# Mutations in an antibody Fv against the ATP synthase epsilon chain

The target was the ATP synthase epsilon chain from Dermabacter.

Target sequence (residues cited without a prefix): MSAMKVNFVSAEGSIWEGEAEYVSVFAIDGAMGIMAGMEPHLALLSEGPVVITEVGGAKHEFQVTGGFCSVDAEVVNVVADEVLTEEAAREAALARSTPSSELEGEAETD

Starting Fv (heavy chain H: and light chain L:, each numbered sequentially): VH: EVQLVQSGAEVKKPGSSVKVSCKASGGSSISKNNSWVRQAPGQGLEWMGGINLSYGFANYAQKFQGRVTITADESTSTAYMELSSLRSEDTAVYYCARKFHIGFRLFGSWGQGTLVTVSS VL: NFMLTQPHSVSESPGKTVTISCTRSSGIIRGSSVYWYQQRPGSAPTTVIYRGNQRPSGVPDRFSGSIDSSSNSASLTISGLKTEDEADYYCQSIDMEKVLKVFGGGTKLTVL

Folding the sequences together gives this model.
Amino acid sequence: MSAMKVNFVSAEGSIWEGEAEYVSVFAIDGAMGIMAGMEPHLALLSEGPVVITEVGGAKHEFQVTGGFCSVDAEVVNVVADEVLTEEAAREAALARSTPSSELEGEAETD
Amino acid sequence: EVQLVQSGAEVKKPGSSVKVSCKASGGSSISKNNSWVRQAPGQGLEWMGGINLSYGFANYAQKFQGRVTITADESTSTAYMELSSLRSEDTAVYYCARKFHIGFRLFGSWGQGTLVTVSS
Amino acid sequence: NFMLTQPHSVSESPGKTVTISCTRSSGIIRGSSVYWYQQRPGSAPTTVIYRGNQRPSGVPDRFSGSIDSSSNSASLTISGLKTEDEADYYCQSIDMEKVLKVFGGGTKLTVL
């Protein structure tokens, strides 16, 4: 599997840069996998995961609030509106599985 | 719950530099996305640049490229903005803004602002 | 590379509804990148809408946001206007090519 050069950035700077064999993003119409040899493509991202699999199989998972992904030749650019920290991403996952009345830090509105 | 506290007002001479700090306190989730925004008297908001305290290098608006340096100290949750070669047109209130999240819900916060006056 | 254009001022009576537009000059406006800020005189801005149509905790539900793809614009709608809504309102979005944030010029809302 050929490597791709990945640039993952937001307005607040670079998030991840390196070589990957696979990138998974969550586009507005569903999850999308990216690998070398893919035709040039542009995708609008919804809120959801960005998963980068390095050459060798190590995985890095991020949560974004939205963004843009471009693929051309062996270059993948992911531009996020916002990238959650691992802590916030974990809490986001818990909040989706927990009734809204149990959300910490988000005051319930009656 | 989470507050951004900025350093105090400063009076500067043209040609000098100013460094404004922005420290976050409180909260269980600490936003790493910090923007610097300024507002000249009677004017609108102007984005200067931003930094993620954990992941990356700062980005700068083209207008300020070469004059602004944005840095951070993740251990103290503090971001800094330094503007050099000050001119009278740099007189403004300088704000930091961070996005605080629990899940995808935003508790966005702005600092109180720091007035920087550049006069000869 | 693009501009966000807002009306300089809008006015309306208490209890009525006002809509403030934010038109992107080039490229597609995306709701997920759109924020709206309220700034009362002498105060720091506060966020009233994030990601196009979401309200932070504590923001009344009479504040709403929307996207109109046909006019390439975002809108902030305030229903049931109150005198305390009198403020400046700014939209913000992201230039994904240059990876920069862009503010609109701001709109002064007067409640008569």

All structures and binding effects described here were predicted by computation, and none was measured.

## H:I30->R

With H:I30->R in CDR-H1, the design ranked higher than the starting Fv. The isoleucine had only grazed T85, whereas the arginine lay against E87 and formed salt bridges with E87 and E91. These glutamates sat about one helical turn apart, so a long, positive side chain probably gained by reaching both. The backbone of H:G103 also acquired a hydrogen bond to E91. The mutation was carried forward.

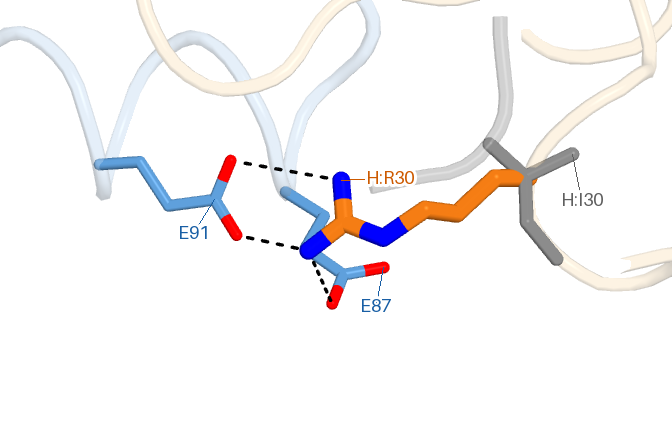
H:I30->R is shown with the old side chain in gray, the new one in orange and target residues E87 and E91 in blue. In every panel, a dashed line is a polar contact in that particular model; the discussion ignores those that don't recur across predictions.

## H:F104->K

H:F104->K in CDR-H3 came out far behind the best design so far in the prediction. The phenylalanine had rested against E47, T65, L84 and A92, and the lysine variant could not be placed reliably. A flexible, charged chain was probably a poor substitute for a ring on this partly nonpolar surface.

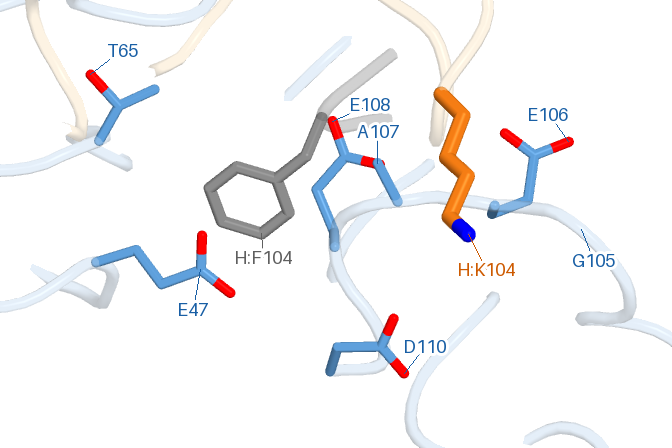
H:F104->K is overlaid on the earlier design's pose, with target residues including E47, T65 and E108.

## L:R30->H

The CDR-L1 mutation L:R30->H was expected to hurt binding greatly and was dropped. The arginine had formed a salt bridge with D81. Histidine is shorter and mostly uncharged, but without a dependable model of the complex, the cause of the decline stayed open.

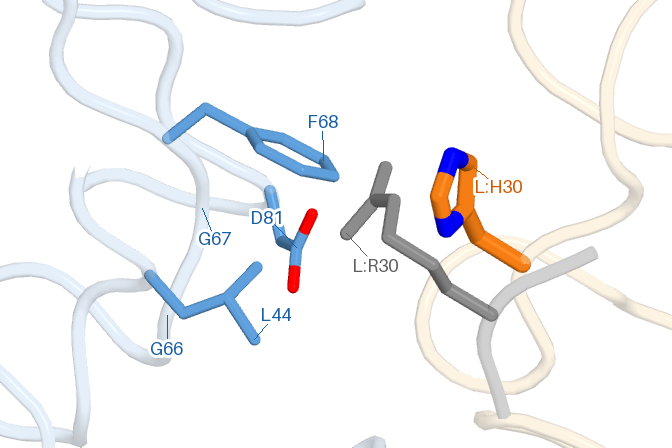
L:R30->H is shown with target residues L44, G66, G67, F68 and D81.

## H:S54->N + H:G103->W

The pair H:S54->N + H:G103->W ranked far lower than the best design so far. H:S54 in CDR-H2 had made no consistent contact, while H:G103 in CDR-H3 had bonded to E91 through its backbone. No trustworthy arrangement emerged for the variant. Tryptophan may have crowded the target helix, although neither mutation was tested alone.

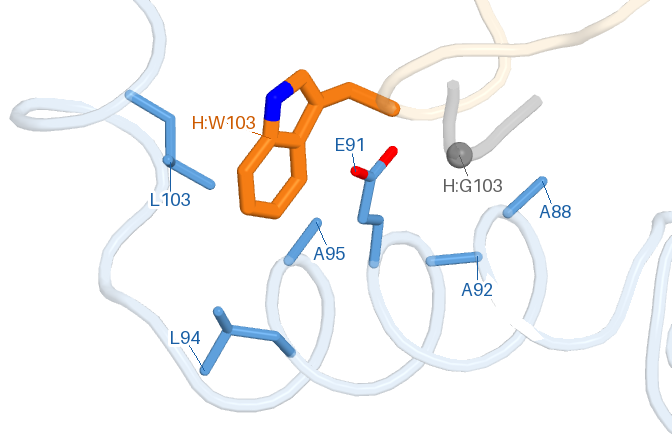
H:G103->W is shown with target residues including A88, E91, A92 and A95.

## H:K99->G

The modelled interaction became much weaker with H:K99->G in CDR-H3, so the lysine stayed. It had formed a salt bridge with E82, and without it the binding geometry was uncertain. Glycine removed a positive charge facing an acidic surface and may also have loosened the loop.

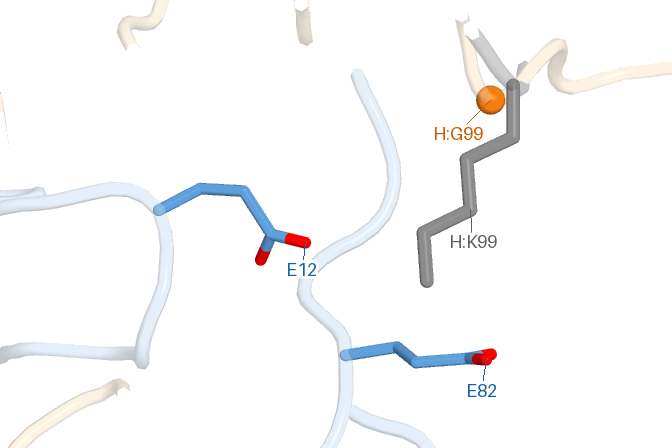
H:K99->G is overlaid on the earlier design's pose, beside target residues E12 and E82.

## H:G103->F

H:G103->F came out behind in the prediction, and glycine was retained. The ring leaned on E91, but the backbone hydrogen bond to that residue disappeared. Together with the earlier tryptophan design, this suggested that a close backbone approach to the helix was worth more than added bulk.

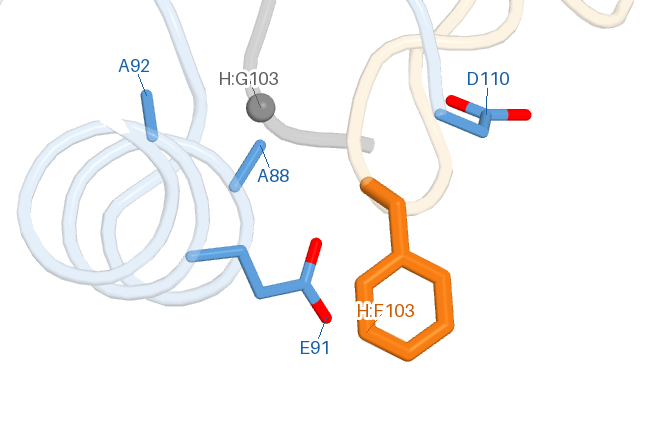
H:G103->F is shown with target residues A88, E91, A92 and D110.

## H:R105->W + L:S33->F

Combining H:R105->W + L:S33->F was expected to hurt substantially, and neither was kept. H:R105 in CDR-H3 had only brushed E108, as had L:S33 in CDR-L1 with D81. The variant had no well-defined position on the target. Large aromatic groups may have suited these acidic surroundings poorly, but their effects could not be separated.

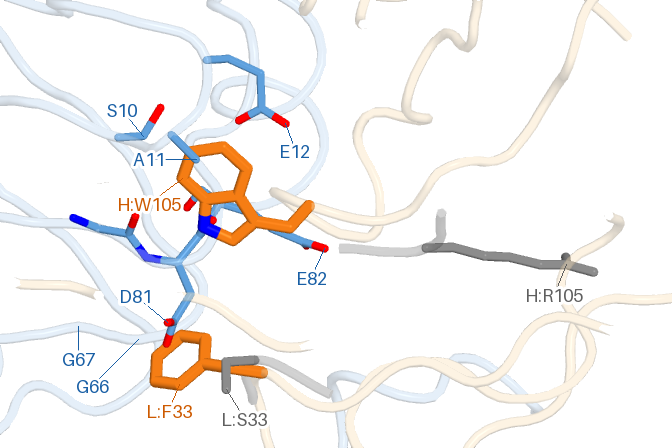
H:R105->W + L:S33->F is overlaid on the earlier design's pose, with target residues including E12, D81 and E82.

## L:R30->E

The charge reversal L:R30->E ranked about level with the best design so far and was not adopted. The glutamate lay against L44 instead of pairing with D81. L:S32 and L:I94 also lost their contacts with D81, while L:Y35 moved its hydrogen bond from E82 to D81 and H:S29 gained one to E87. These new contacts may have offset the losses. The salt bridge thus appeared dispensable, and its loss alone could not explain the histidine result.

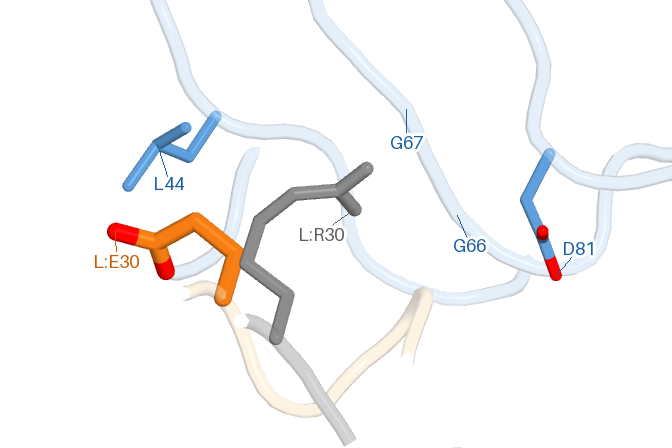
L:R30->E is shown with target residues L44, G66, G67 and D81.

## H:F104->S

H:F104->S made the modelled interaction far weaker and was set aside. No reliable complex was obtained, but serine was presumably too small to cover E47, T65, L84 and A92 as phenylalanine had. Like the lysine design, it pointed to a need for a broad, nonpolar side chain.

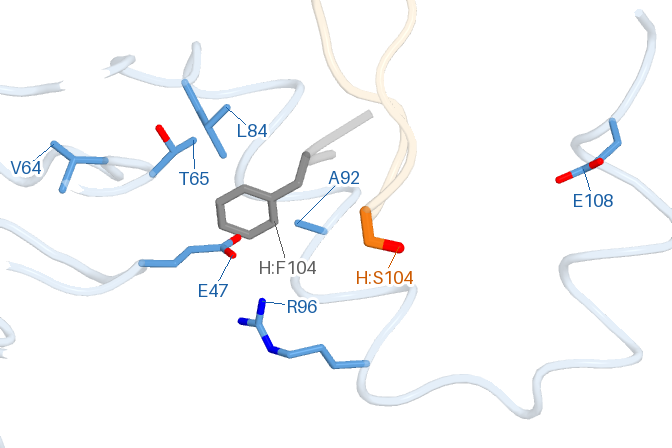
H:F104->S is shown with target residues including E47, T65, L84 and A92.

## H:F57->Y + L:Y50->N

The design carrying H:F57->Y + L:Y50->N fell far behind in the prediction and was discarded. H:F57 in CDR-H2 had made only glancing contact with E12, G13 and S14, and the framework residue L:Y50 with A107. The variant's placement was uncertain, and such marginal contacts did not explain the large decline.

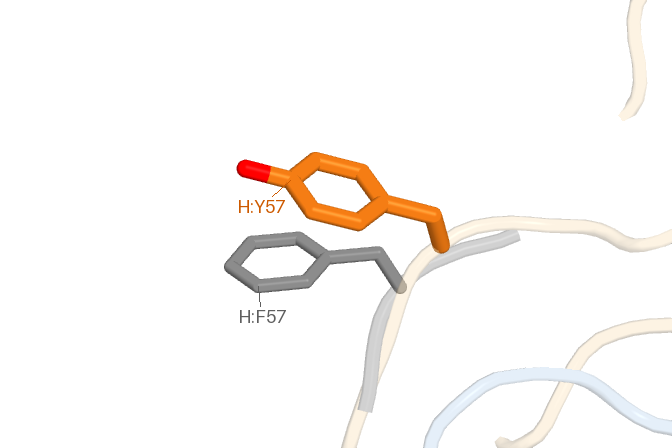
H:F57->Y is shown with no target residue near enough to be drawn.

## H:K32->S + H:F104->W

H:K32->S + H:F104->W came out ahead of the best design so far in the prediction, and both were carried forward. Tryptophan kept the contacts with E47, T65, L84 and A92 and extended them to V64 and R96. In CDR-H1, serine lightly touched T85, where lysine had lacked a steady partner. Elsewhere, H:I51 gained a backbone hydrogen bond with E12, H:S54 met T85 and L:M96 met A80. The larger ring was a plausible source of the gain, but neither mutation was isolated.

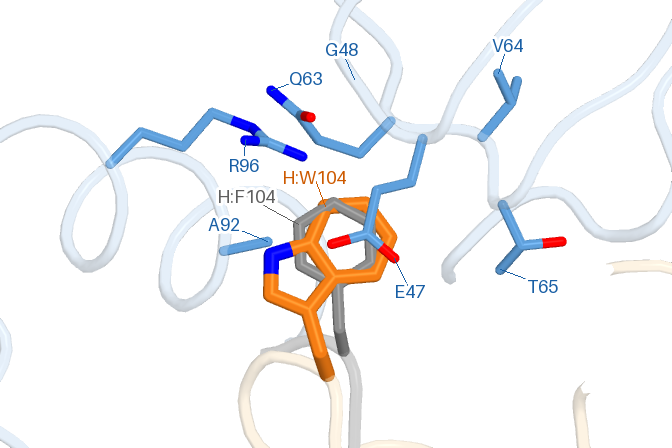
H:F104->W is shown with target residues including E47, V64, T65, A92 and R96.

## H:N33->G

The modelled interaction grew stronger with H:N33->G in CDR-H1, which was kept. The asparagine had lain against E12 and hydrogen-bonded to it, whereas glycine scarcely reached it. L:M96 gained contact with D81, but the new H:I51 and H:S54 contacts vanished, as did the salt bridge between H:K99 and E82. The contacts did not readily explain the improvement. Removing the side chain may have made room for H:K99, which paired with E12 in this design.

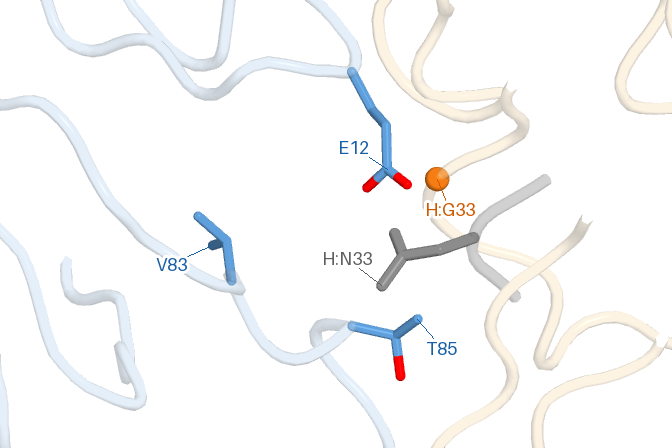
H:N33->G is shown with target residues E12, V83 and T85.

## H:G33->A + H:H101->R

H:G33->A + H:H101->R ranked far lower than the best design so far. H:H101 in CDR-H3 had hydrogen-bonded to E82 and rested on L84, while H:G33 had sat just within reach of E12. The variant could not be positioned with confidence. Both mutations added bulk, and either might have disturbed a close fit despite the arginine's complementary charge.

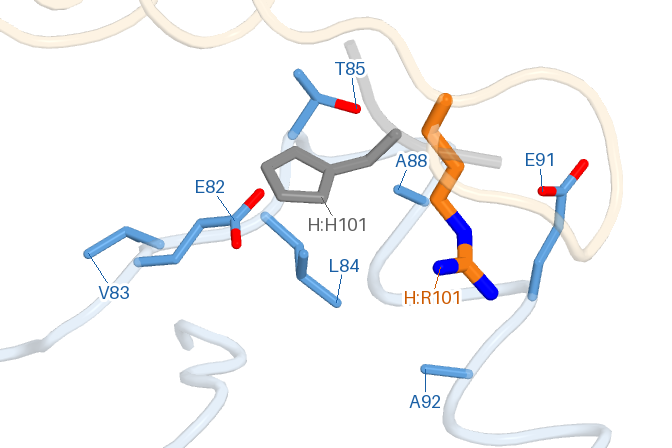
H:H101->R is shown with target residues including E82, L84, T85 and E91.

## H:W104->G

H:W104->G was expected to hurt binding severely and was rejected. Tryptophan had covered E47, Q63, V64, T65, L84 and A92, but glycine merely skimmed E91, A92 and A95. H:R30 lost its salt bridge to E91, and L:R51 switched from E82 to E47. As with lysine and serine, losing the aromatic surface was the likely cause.

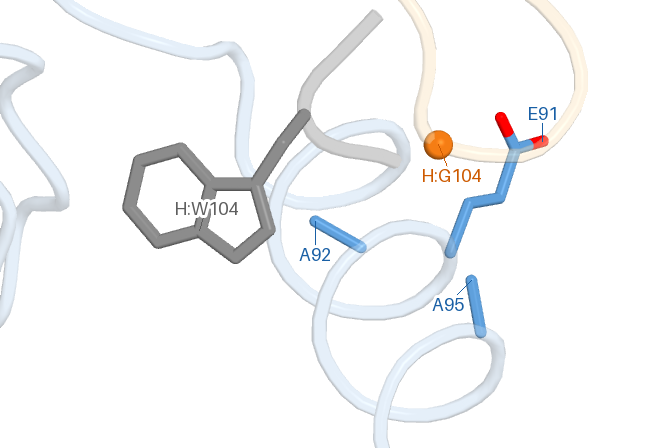
H:W104->G is shown with the old binder overlaid on the new pose, beside target residues E91, A92 and A95.

## H:F57->I + L:V99->T

H:F57->I + L:V99->T came out far behind in the prediction, and neither was retained. Isoleucine preserved the phenylalanine's packing and backbone hydrogen bond with S14. In CDR-L3, threonine kept the valine's contacts with V9 and S10 but lost V79. H:N59 and H:W104 lost packing against A11 and Q63, respectively, although H:I51 regained its bond to E12 and H:K99 its bridge to E82. A hydroxyl beside the target's valines may have been costly, but a contribution from H:I57 could not be excluded.

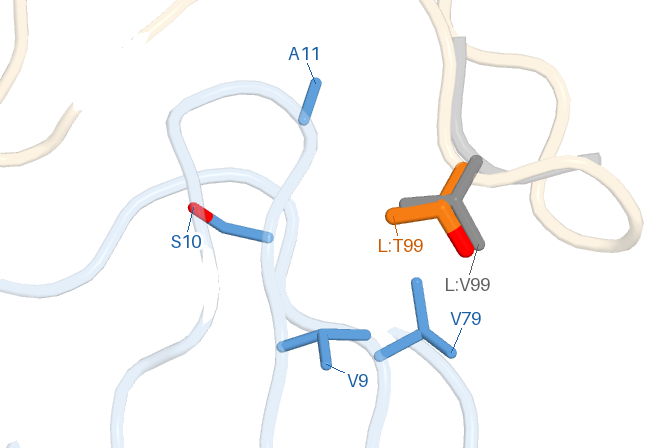
L:V99->T is shown with target residues V9, S10, A11 and V79.

## H:I30->R + H:K32->S + H:N33->G + H:F104->W

The best design overall carried these four heavy-chain mutations. It ranked far higher than the starting Fv, and its interface was predicted with confidence.

Final sequence: VH: EVQLVQSGAEVKKPGSSVKVSCKASGGSSRSSGNSWVRQAPGQGLEWMGGINLSYGFANYAQKFQGRVTITADESTSTAYMELSSLRSEDTAVYYCARKFHIGWRLFGSWGQGTLVTVSS VL: NFMLTQPHSVSESPGKTVTISCTRSSGIIRGSSVYWYQQRPGSAPTTVIYRGNQRPSGVPDRFSGSIDSSSNSASLTISGLKTEDEADYYCQSIDMEKVLKVFGGGTKLTVL

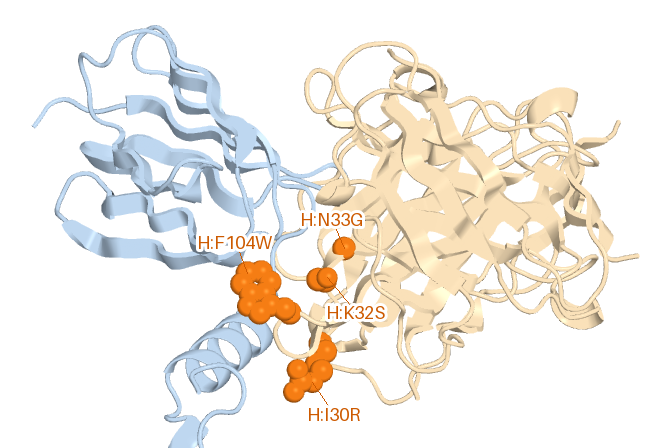
The whole final complex is shown with the target in pale blue, the binder in pale orange and the side chains that differ from the start as orange spheres.

The predictions favored a large aromatic residue at H:104, covering the surface around T65, L84 and A92. They also favored positive side chains facing the target's glutamates: arginine at H:30 for E87 and E91, and lysine at H:99 near E12 and E82. Glycine was preferred at H:33 beside E12 and at H:103 against the helix. Support for histidine at H:101 and a nonpolar residue at L:99 was less direct, since both were changed only in pairs.

Several unvaried residues also carried the modelled interface. H:Y55 and L:M96 supplied nonpolar packing, while L:R51 and L:K101 formed salt bridges with E82 and E12.

The predictions argued against small or charged residues at H:104, bulky rings at H:103, glycine at H:99 and histidine at L:30, although that last position accepted glutamate about as well as arginine.